Changing a minibinder against a PqqD family protein

The target is a PqqD family protein from an Anaerolineae bacterium.

Target sequence: MTNEKSLCYNLACHQTLRSFQQYMSHLVPDSVATKDPSQIISRTVDDEALIIHLTSGSYYSLNAVGTRVWESIDGTRTVEDIAKIIQTEFDADFDRIETEVISLVTDLAQEGLVQIK

Starting binder, a 63-residue minibinder: QRKFKSEKELDAFIKEMMNLIRENYPPPPGGSGLAEMVRHEPDDPNLSPETKKEIKKFLKKAQ

In silico complex, binder last:
Amino acid sequence: MTNEKSLCYNLACHQTLRSFQQYMSHLVPDSVATKDPSQIISRTVDDEALIIHLTSGSYYSLNAVGTRVWESIDGTRTVEDIAKIIQTEFDADFDRIETEVISLVTDLAQEGLVQIK
Amino acid sequence: QRKFKSEKELDAFIKEMMNLIRENYPPPPGGSGLAEMVRHEPDDPNLSPETKKEIKKFLKKAQ
Repeated sequence: MTNEKSLCYNLACHQTLRSFQQYMSHLVPDSVATKDPSQIISRTVDDEALIIHLTSGSYYSLNAVGTRVWESIDGTRTVEDIAKIIQTEFDADFDRIETEVISLVTDLAQEGLVQIK
Repeated sequence: QRKFKSEKELDAFIKEMMNLIRENYPPPPGGSGLAEMVRHEPDDPNLSPETKKEIKKFLKKAQ
């Protein structure tokens, strides 16, 4: 079996200029996240989602706003697109909404629940 | 490959799991933000042994 693991490790470790750019590994408003249904199970009940990461056995509960963010991730929308949807549904400043969406999607990616294109 | 007998069965189980979590793990007051996610460990010491056993049973079936 071909071993692609060494390529990912080398790419991450030896690119010092890349590393400086990547230490800000925050998402930007143009970022797009996608779900991997082979690694997760999720269901929404009473406007709150539960997500189960099948490999780790960890599970995650989302509040109402977080659930709408999760449901809006379709592999084509940017973070900014999602923030616009959230603004139509919740009364909060757009800058705060976009910051919170970036933060949540970053956490989702860190936990292996989504992948950033 | 994992399979559930029906979506209705999965939805019912998820609803019971969420109720058990809410009973044993009340949300913190105020929260820290607008869009919140709470991570739960399979061995969360705040859950009763009976609740943890049911969650572990479900996770094994899902794998």

Every structure and binding outcome here is a computational prediction, not a measurement.

1. Binder Leu34 rests against the target's Val65, Ile97 and Glu100, and binder Ala35 against Val65. Would swapping in L34W+A35V be an upgrade for binding? Result: No, it is predicted to be a wash, so the starting design remains the parent, the best design so far. Trp34 leaves Val65 and reaches the target's Ala92 and Arg96, while Val35 adds Glu100 and Leu104. The wider contact brings no evident benefit.

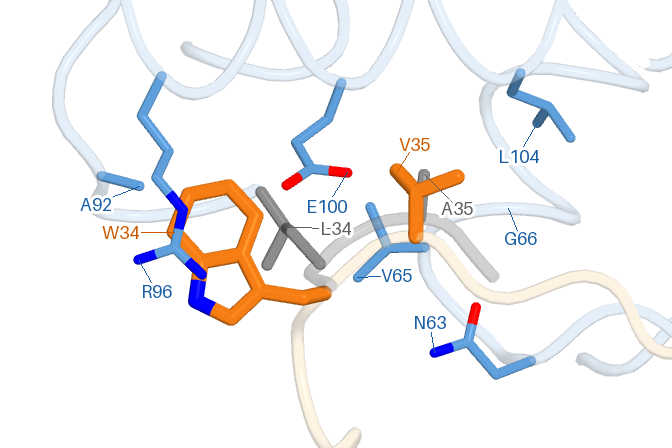
L34W+A35V near the target's Val65, Arg96, Glu100 and Leu104, with old side chains gray, new ones orange and target residues blue. Throughout, dashed lines are the polar contacts of just the one model drawn; only those that persist from model to model count as bonds in the text.

2. Binder Asp11 forms a salt bridge with the target's Arg43, and binder Val38 pairs backbone to backbone with the target's Ser61. Could D11Y+V38F weaken the interaction? Result: Unlikely; it is predicted to strengthen it, and this becomes the parent. Tyr11 lies against the target's Val45, Phe38 keeps the backbone pairing, and binder Glu7 takes over the bridge to Arg43. Gaining nonpolar contact while retaining a charge pair may help, though neither change is tested alone.

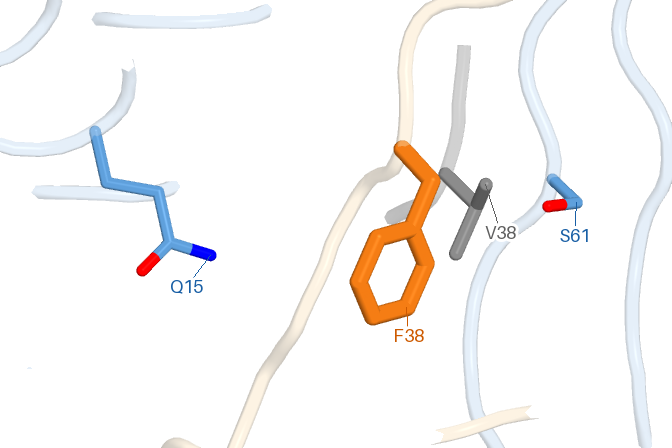
V38F with the target's Gln15 and Ser61.

3. Binder Met17 touches the target's Leu50 and Tyr59, and binder Met37 touches Tyr60, Leu62, Asp107 and Leu108. Binder Arg39 contacts the target's Ser58 and Tyr60 and forms a salt bridge with Glu111. Would you keep M17F+M37I+R39K or drop it? Result: Keep it; predicted binding improves, making this the parent. Phe17 adds the target's Ile52, Ile37 trades Asp107 and Leu108 for Leu104, and Lys39 loses the hydrogen bond to Ser58 but preserves the bridge. Less flexible hydrophobic side chains may suit these nonpolar patches, but the credit cannot be divided.

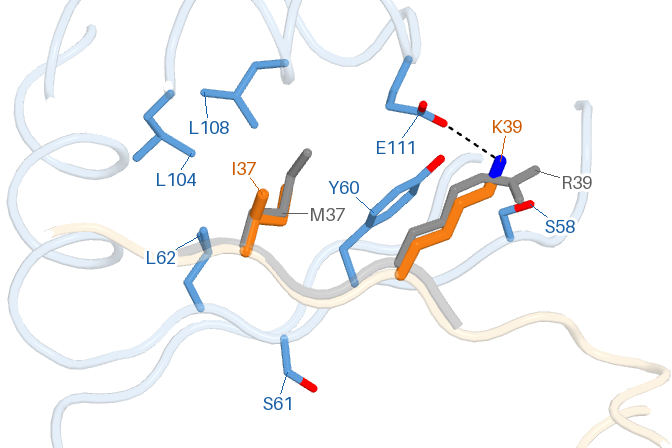
M37I+R39K with the target's Ser58, Tyr60, Leu62, Leu104, Leu108 and Glu111.

4. Binder Ser32 has no lasting contact with the target, while binder Leu59 sits against the target's Gly57 and Tyr59. Would you expect S32H+L59D to destabilise the complex? Result: Yes, it is predicted to be far less stable, and the parent stays. No reliable binding arrangement emerges. Putting a charge where leucine met an aromatic ring is a plausible cause, although His32 may contribute.

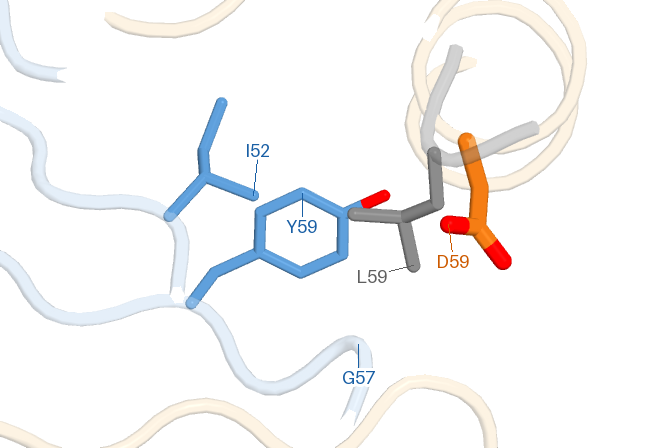
L59D with the target's Ile52, Gly57 and Tyr59.

5. Binder Phe13 only grazes the target's Ile52, and binder Ala35 touches Val65. Is F13N+A35Q an improvement over the parent? Result: No, it is a large step backward in predicted binding and is discarded. The binder cannot be placed on the target with confidence. Both changes make nonpolar positions polar, which might disturb the binder's own fold at 13 or the fit against Val65 at 35.

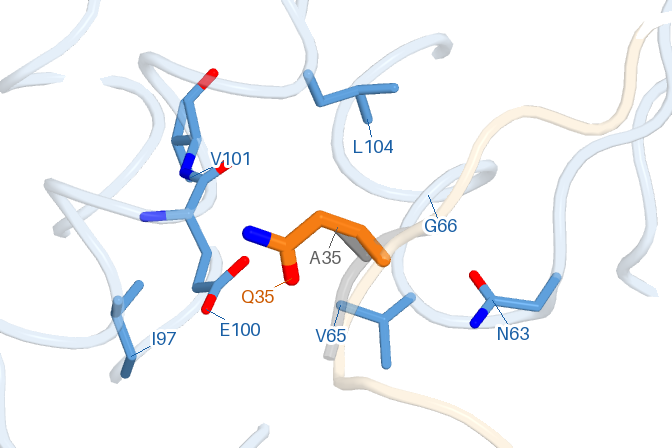
A35Q with the target's Val65, Ile97, Glu100 and Leu104.

6. Binder Lys15 lies against the target's Val45, and binder Phe17 spans Leu50, Ile52 and Tyr59. What does K15V+F17L do to binding? Result: It impairs predicted binding, so the parent stays. Val15 still meets Val45, but Leu17 no longer reaches Ile52, and binder Ile21 loses the target's Leu50. Leucine may fill this hydrophobic patch less well than phenylalanine, though an effect of Val15 cannot be excluded.

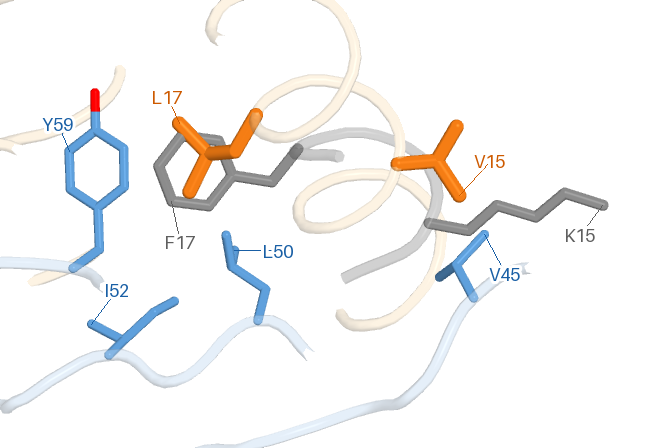
K15V+F17L with the target's Val45, Leu50, Ile52 and Tyr59.

7. Binder His40 pairs with the backbone of the target's Tyr59, touches Tyr59 and Tyr60, and hydrogen-bonds to Ser61. Binder Ile55 also touches that Tyr59, while binder Asn19 has no steady partner on the target. Would swapping in N19D+H40V+I55V be an upgrade? Result: No, it is a large predicted downgrade and is dropped. Val40 retains Tyr59 but loses Tyr60 and Ser61, and neither Val55 nor Asp19 holds on to the target. Binder Phe17 also loses the target's Leu50. Thinner packing in several places may be responsible, but no single change can be blamed.

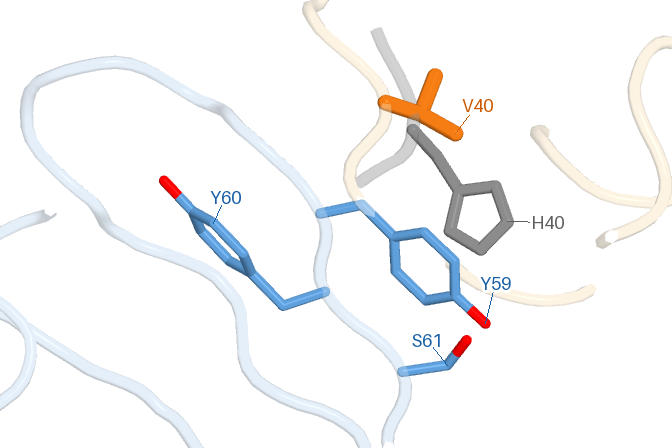
H40V with the target's Tyr59, Tyr60 and Ser61.

8. Binder Leu10 touches the target's Arg43, and binder His40 engages Tyr59, Tyr60 and Ser61. Could L10I+H40F weaken the interaction? Result: Yes, it is predicted to weaken it greatly, and the parent stays. Ile10 still meets Arg43. Phe40 keeps the backbone pairing and the same neighbours, without the hydrogen bond to Ser61. The ring may fit poorly, or branched isoleucine may strain the first helix, but the contacts hardly explain so large a loss.

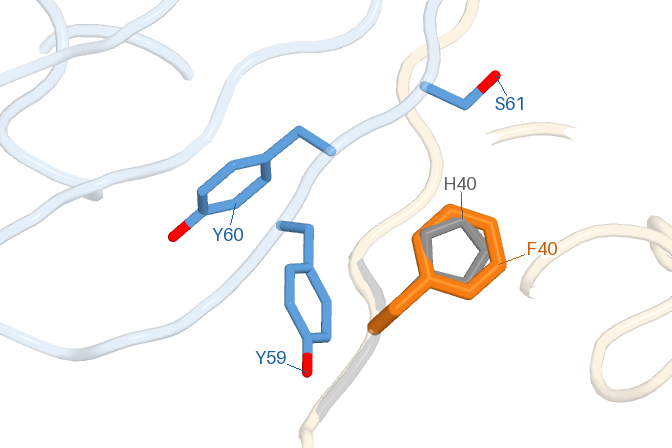
H40F with the target's Tyr59, Tyr60 and Ser61.

9. Binder Glu7 forms the salt bridge with the target's Arg43. Binder Gln63 touches the target's Leu54 and hydrogen-bonds to its backbone. Would you keep E7H+Q63F or drop it? Result: Drop it; predicted binding suffers badly. The complex has no dependable modelled structure, so the new contacts are unknown. Histidine lacks the negative charge and phenylalanine cannot make the side-chain hydrogen bond, and either loss could matter.

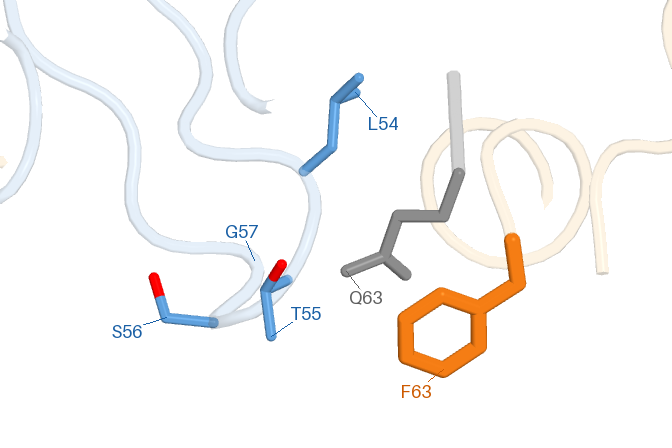
Q63F with the target's Leu54, Thr55, Ser56 and Gly57.

10. Binder Lys15 touches the target's Val45, and binder Ala62 just brushes Ile41, Ile52 and Leu54. Would you expect K15L+A62V to destabilise the complex? Result: No, predicted stability is about the same, and the parent stays. Val62 settles against Ile41 and Leu54, but Leu15 scarcely reaches Val45. Binder Leu59 and Gln63 also lose packing against the target's Tyr59 and Leu54, respectively. The gains and losses may cancel.

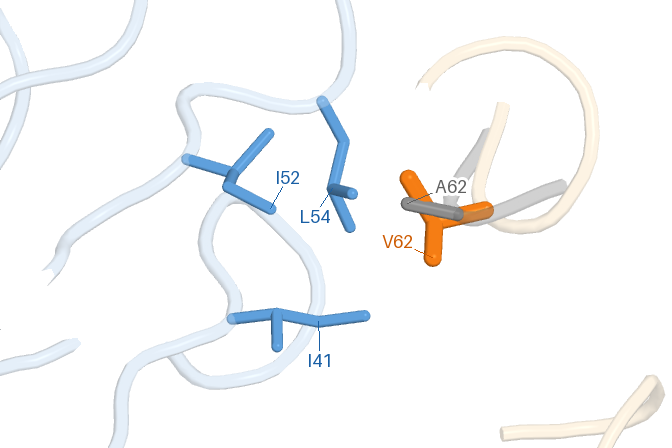
A62V with the target's Ile41, Ile52 and Leu54.

11. In the binder's second helix, Ile55 touches the target's Tyr59, and Leu59 touches Gly57 and Tyr59. Is I55H+L59M an improvement over the parent? Result: No, predicted binding takes a step backward, and the variant is set aside. His55 keeps Tyr59 and hydrogen-bonds to the Gly57 backbone, while Met59 trades Tyr59 for the target's Leu54. Binder Gln63 loses its hold on Leu54. The new hydrogen bond may not repay the disturbance to this helix's packing.

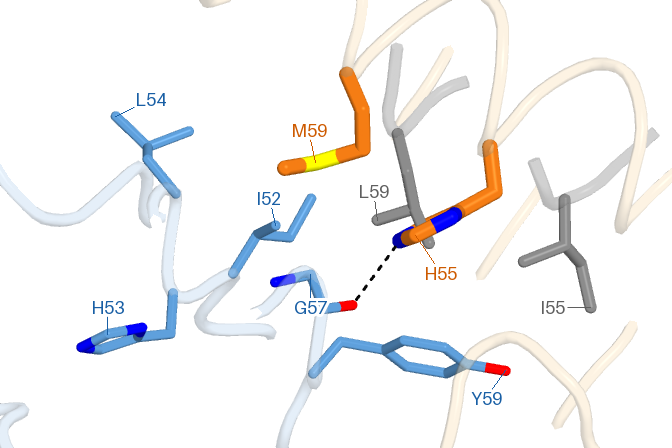
I55H+L59M with the target's Ile52, Leu54, Gly57 and Tyr59.

12. Binder Phe13 skims the target's Ile52, and binder His40 contacts Tyr59, Tyr60 and Ser61. What does F13L+H40M do to binding? Result: It impairs predicted binding, leaving the parent in place. Leu13 makes no steady target contact, and Met40 keeps only the backbone pairing with Tyr59. The binder shifts, its Phe17 losing the target's Ile52 and its Ile21 losing Leu50 and Tyr59. That loss of hydrophobic cover may explain the decline, whichever change causes it.

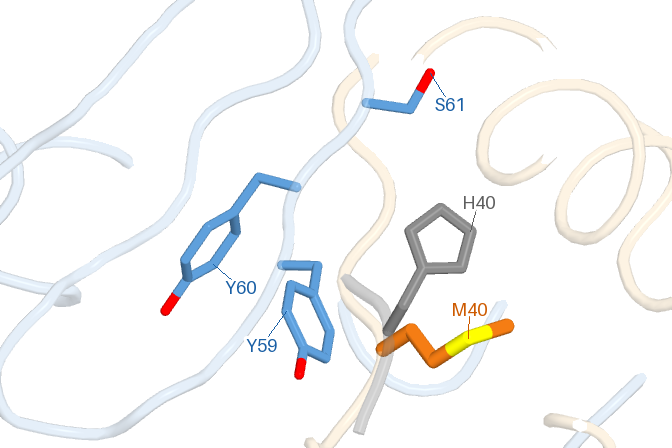
H40M with the target's Tyr59, Tyr60 and Ser61.

13. Binder Tyr11 touches the target's Val45. Binder Leu34 and Ala35 both touch Val65, and Leu34 also contacts Asn63 and Glu100. Would swapping in Y11N+L34W+A35M be an upgrade? Result: No, it is a predicted downgrade and is not kept. Trp34 reaches the target's Phe90, Ala92 and Ile97, and Met35 adds Val69, Ile97, Glu100 and Val101. However, Asn11 only grazes Arg43 and Val45, and binder Phe17 loses Ile52. As in trial 1, a bulkier loop brings no net gain, and losing the tyrosine ring may tip the balance.

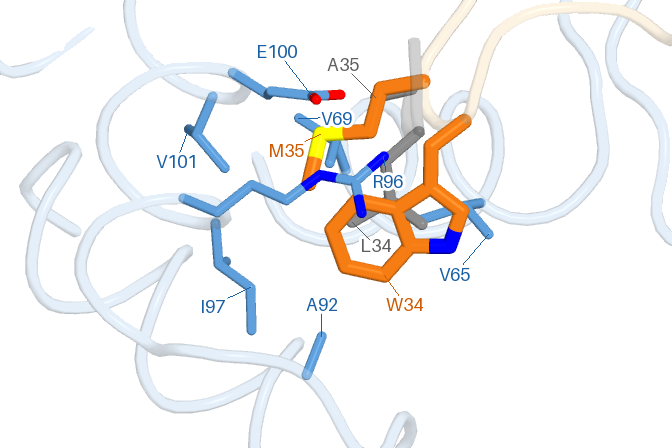
L34W+A35M with the target's Val65, Val69, Ala92, Ile97, Glu100 and Val101.

14. Binder Phe17 covers the target's Leu50, Ile52 and Tyr59, binder Glu36 hydrogen-bonds to Asn63, and binder Gln63 holds Leu54. Could F17Y+E36Q+Q63R weaken the interaction? Result: Yes, it is predicted to be much weaker, and the parent stays. Gln36 keeps the bonds to Asn63, but the binder moves: Tyr17 only brushes Tyr59, Arg63 leaves Leu54, and the first helix loses the target's Arg43. A hydroxyl may sit badly in the hydrophobic patch, though Arg63 is also a suspect.

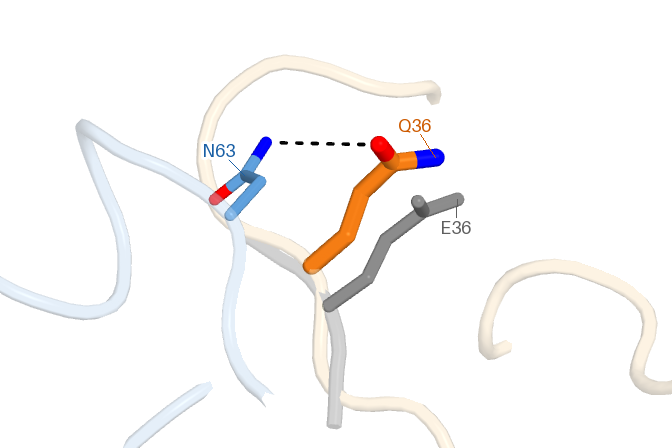
E36Q with the target's Asn63.

15. Binder His40 contacts the target's Tyr59, Tyr60 and Ser61, whereas binder Lys57 and Lys60 have no regular target contact. Would you keep H40V+K57E+K60L or drop it? Result: Either way; predicted binding hardly moves, so the parent stays. Val40 keeps only the backbone pairing, Glu57 remains unengaged, and Leu60 meets the target's Ile41. The binder repositions, its Lys15 gaining a salt bridge with the target's Asp46 as its Leu10 and Ile14 leave Arg43. His40 therefore seems dispensable when other contacts compensate.

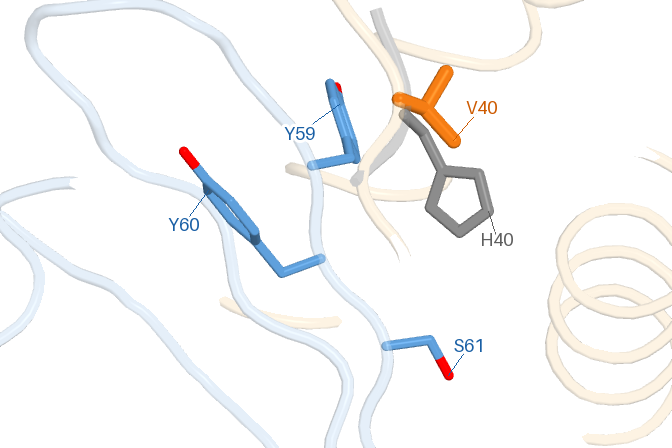
H40V with the target's Tyr59, Tyr60 and Ser61.

16. Binder Pro28 sits in a loop without steady target contact, and binder His40 engages the target's Tyr59, Tyr60 and Ser61. Would you expect P28L+H40V to destabilise the complex? Result: No, it is predicted to be far more stable and becomes the parent. Leu28 lies against the target's Glu111, and Val40 retains just the backbone pairing. The binder shifts, its Leu10 and Ile14 leaving the target's Arg43 while its Tyr11 hydrogen-bonds to Asp46. Removing proline may free the loop to suit this placement. Val40 brought no gain with its partners in trials 7 and 15, which points to Leu28 or the combination, but neither change is isolated.

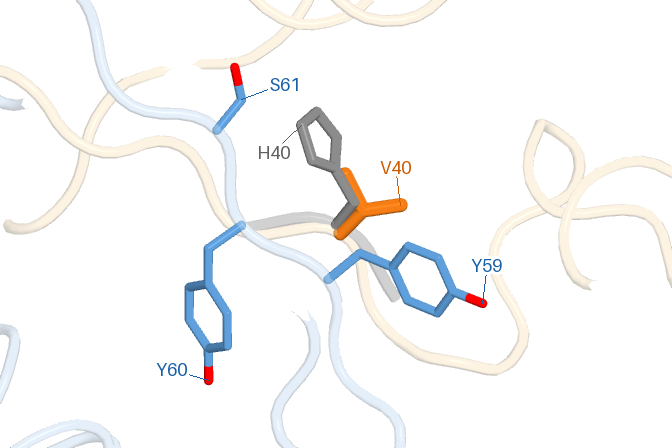
H40V with the target's Tyr59, Tyr60 and Ser61.

The best design overall comes from trial 16 and carries D11Y+M17F+P28L+M37I+V38F+R39K+H40V. It is predicted to bind far better than the start, with a confidently modelled interface.

Final binder: QRKFKSEKELYAFIKEFMNLIRENYPPLPGGSGLAEIFKVEPDDPNLSPETKKEIKKFLKKAQ

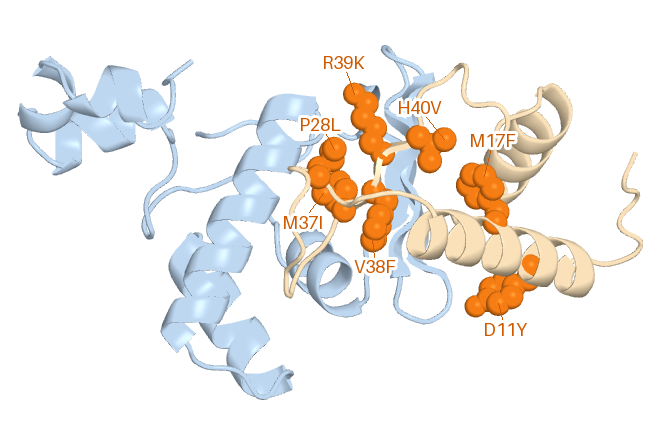
The whole final complex, with the target pale blue, the binder pale orange and side chains that differ from the start as orange spheres.

The predictions favor a binder strand whose backbone at 36, 38 and 40 pairs with the target's Asn63, Ser61 and Tyr59. Along it, they favor a branched hydrophobic residue at 37 against the target's Tyr60, Leu62 and Leu104, and a positive charge at 39 for Glu111, which binder Leu28 also touches. Valine serves at 40, depending on the accompanying changes.

In the first helix, the favored design sets Tyr11 and Lys15 against the target's Val45 and Asp46, Met18 against Val45 and Leu50, and Arg22 against Glu48. The target's Ile41, Leu50, Ile52 and Tyr59 appear to want hydrophobic cover. Binder Phe17 supplies some before the last shift, and Ile55 and Leu59 provide much of it afterward.

The predictions discourage polar or charged replacements at binder positions 13, 17, 35, 55 and 59, and give no reason to enlarge Leu34 and Ala35 or to replace Gln63. All these preferences come from combined changes, so each remains an inference.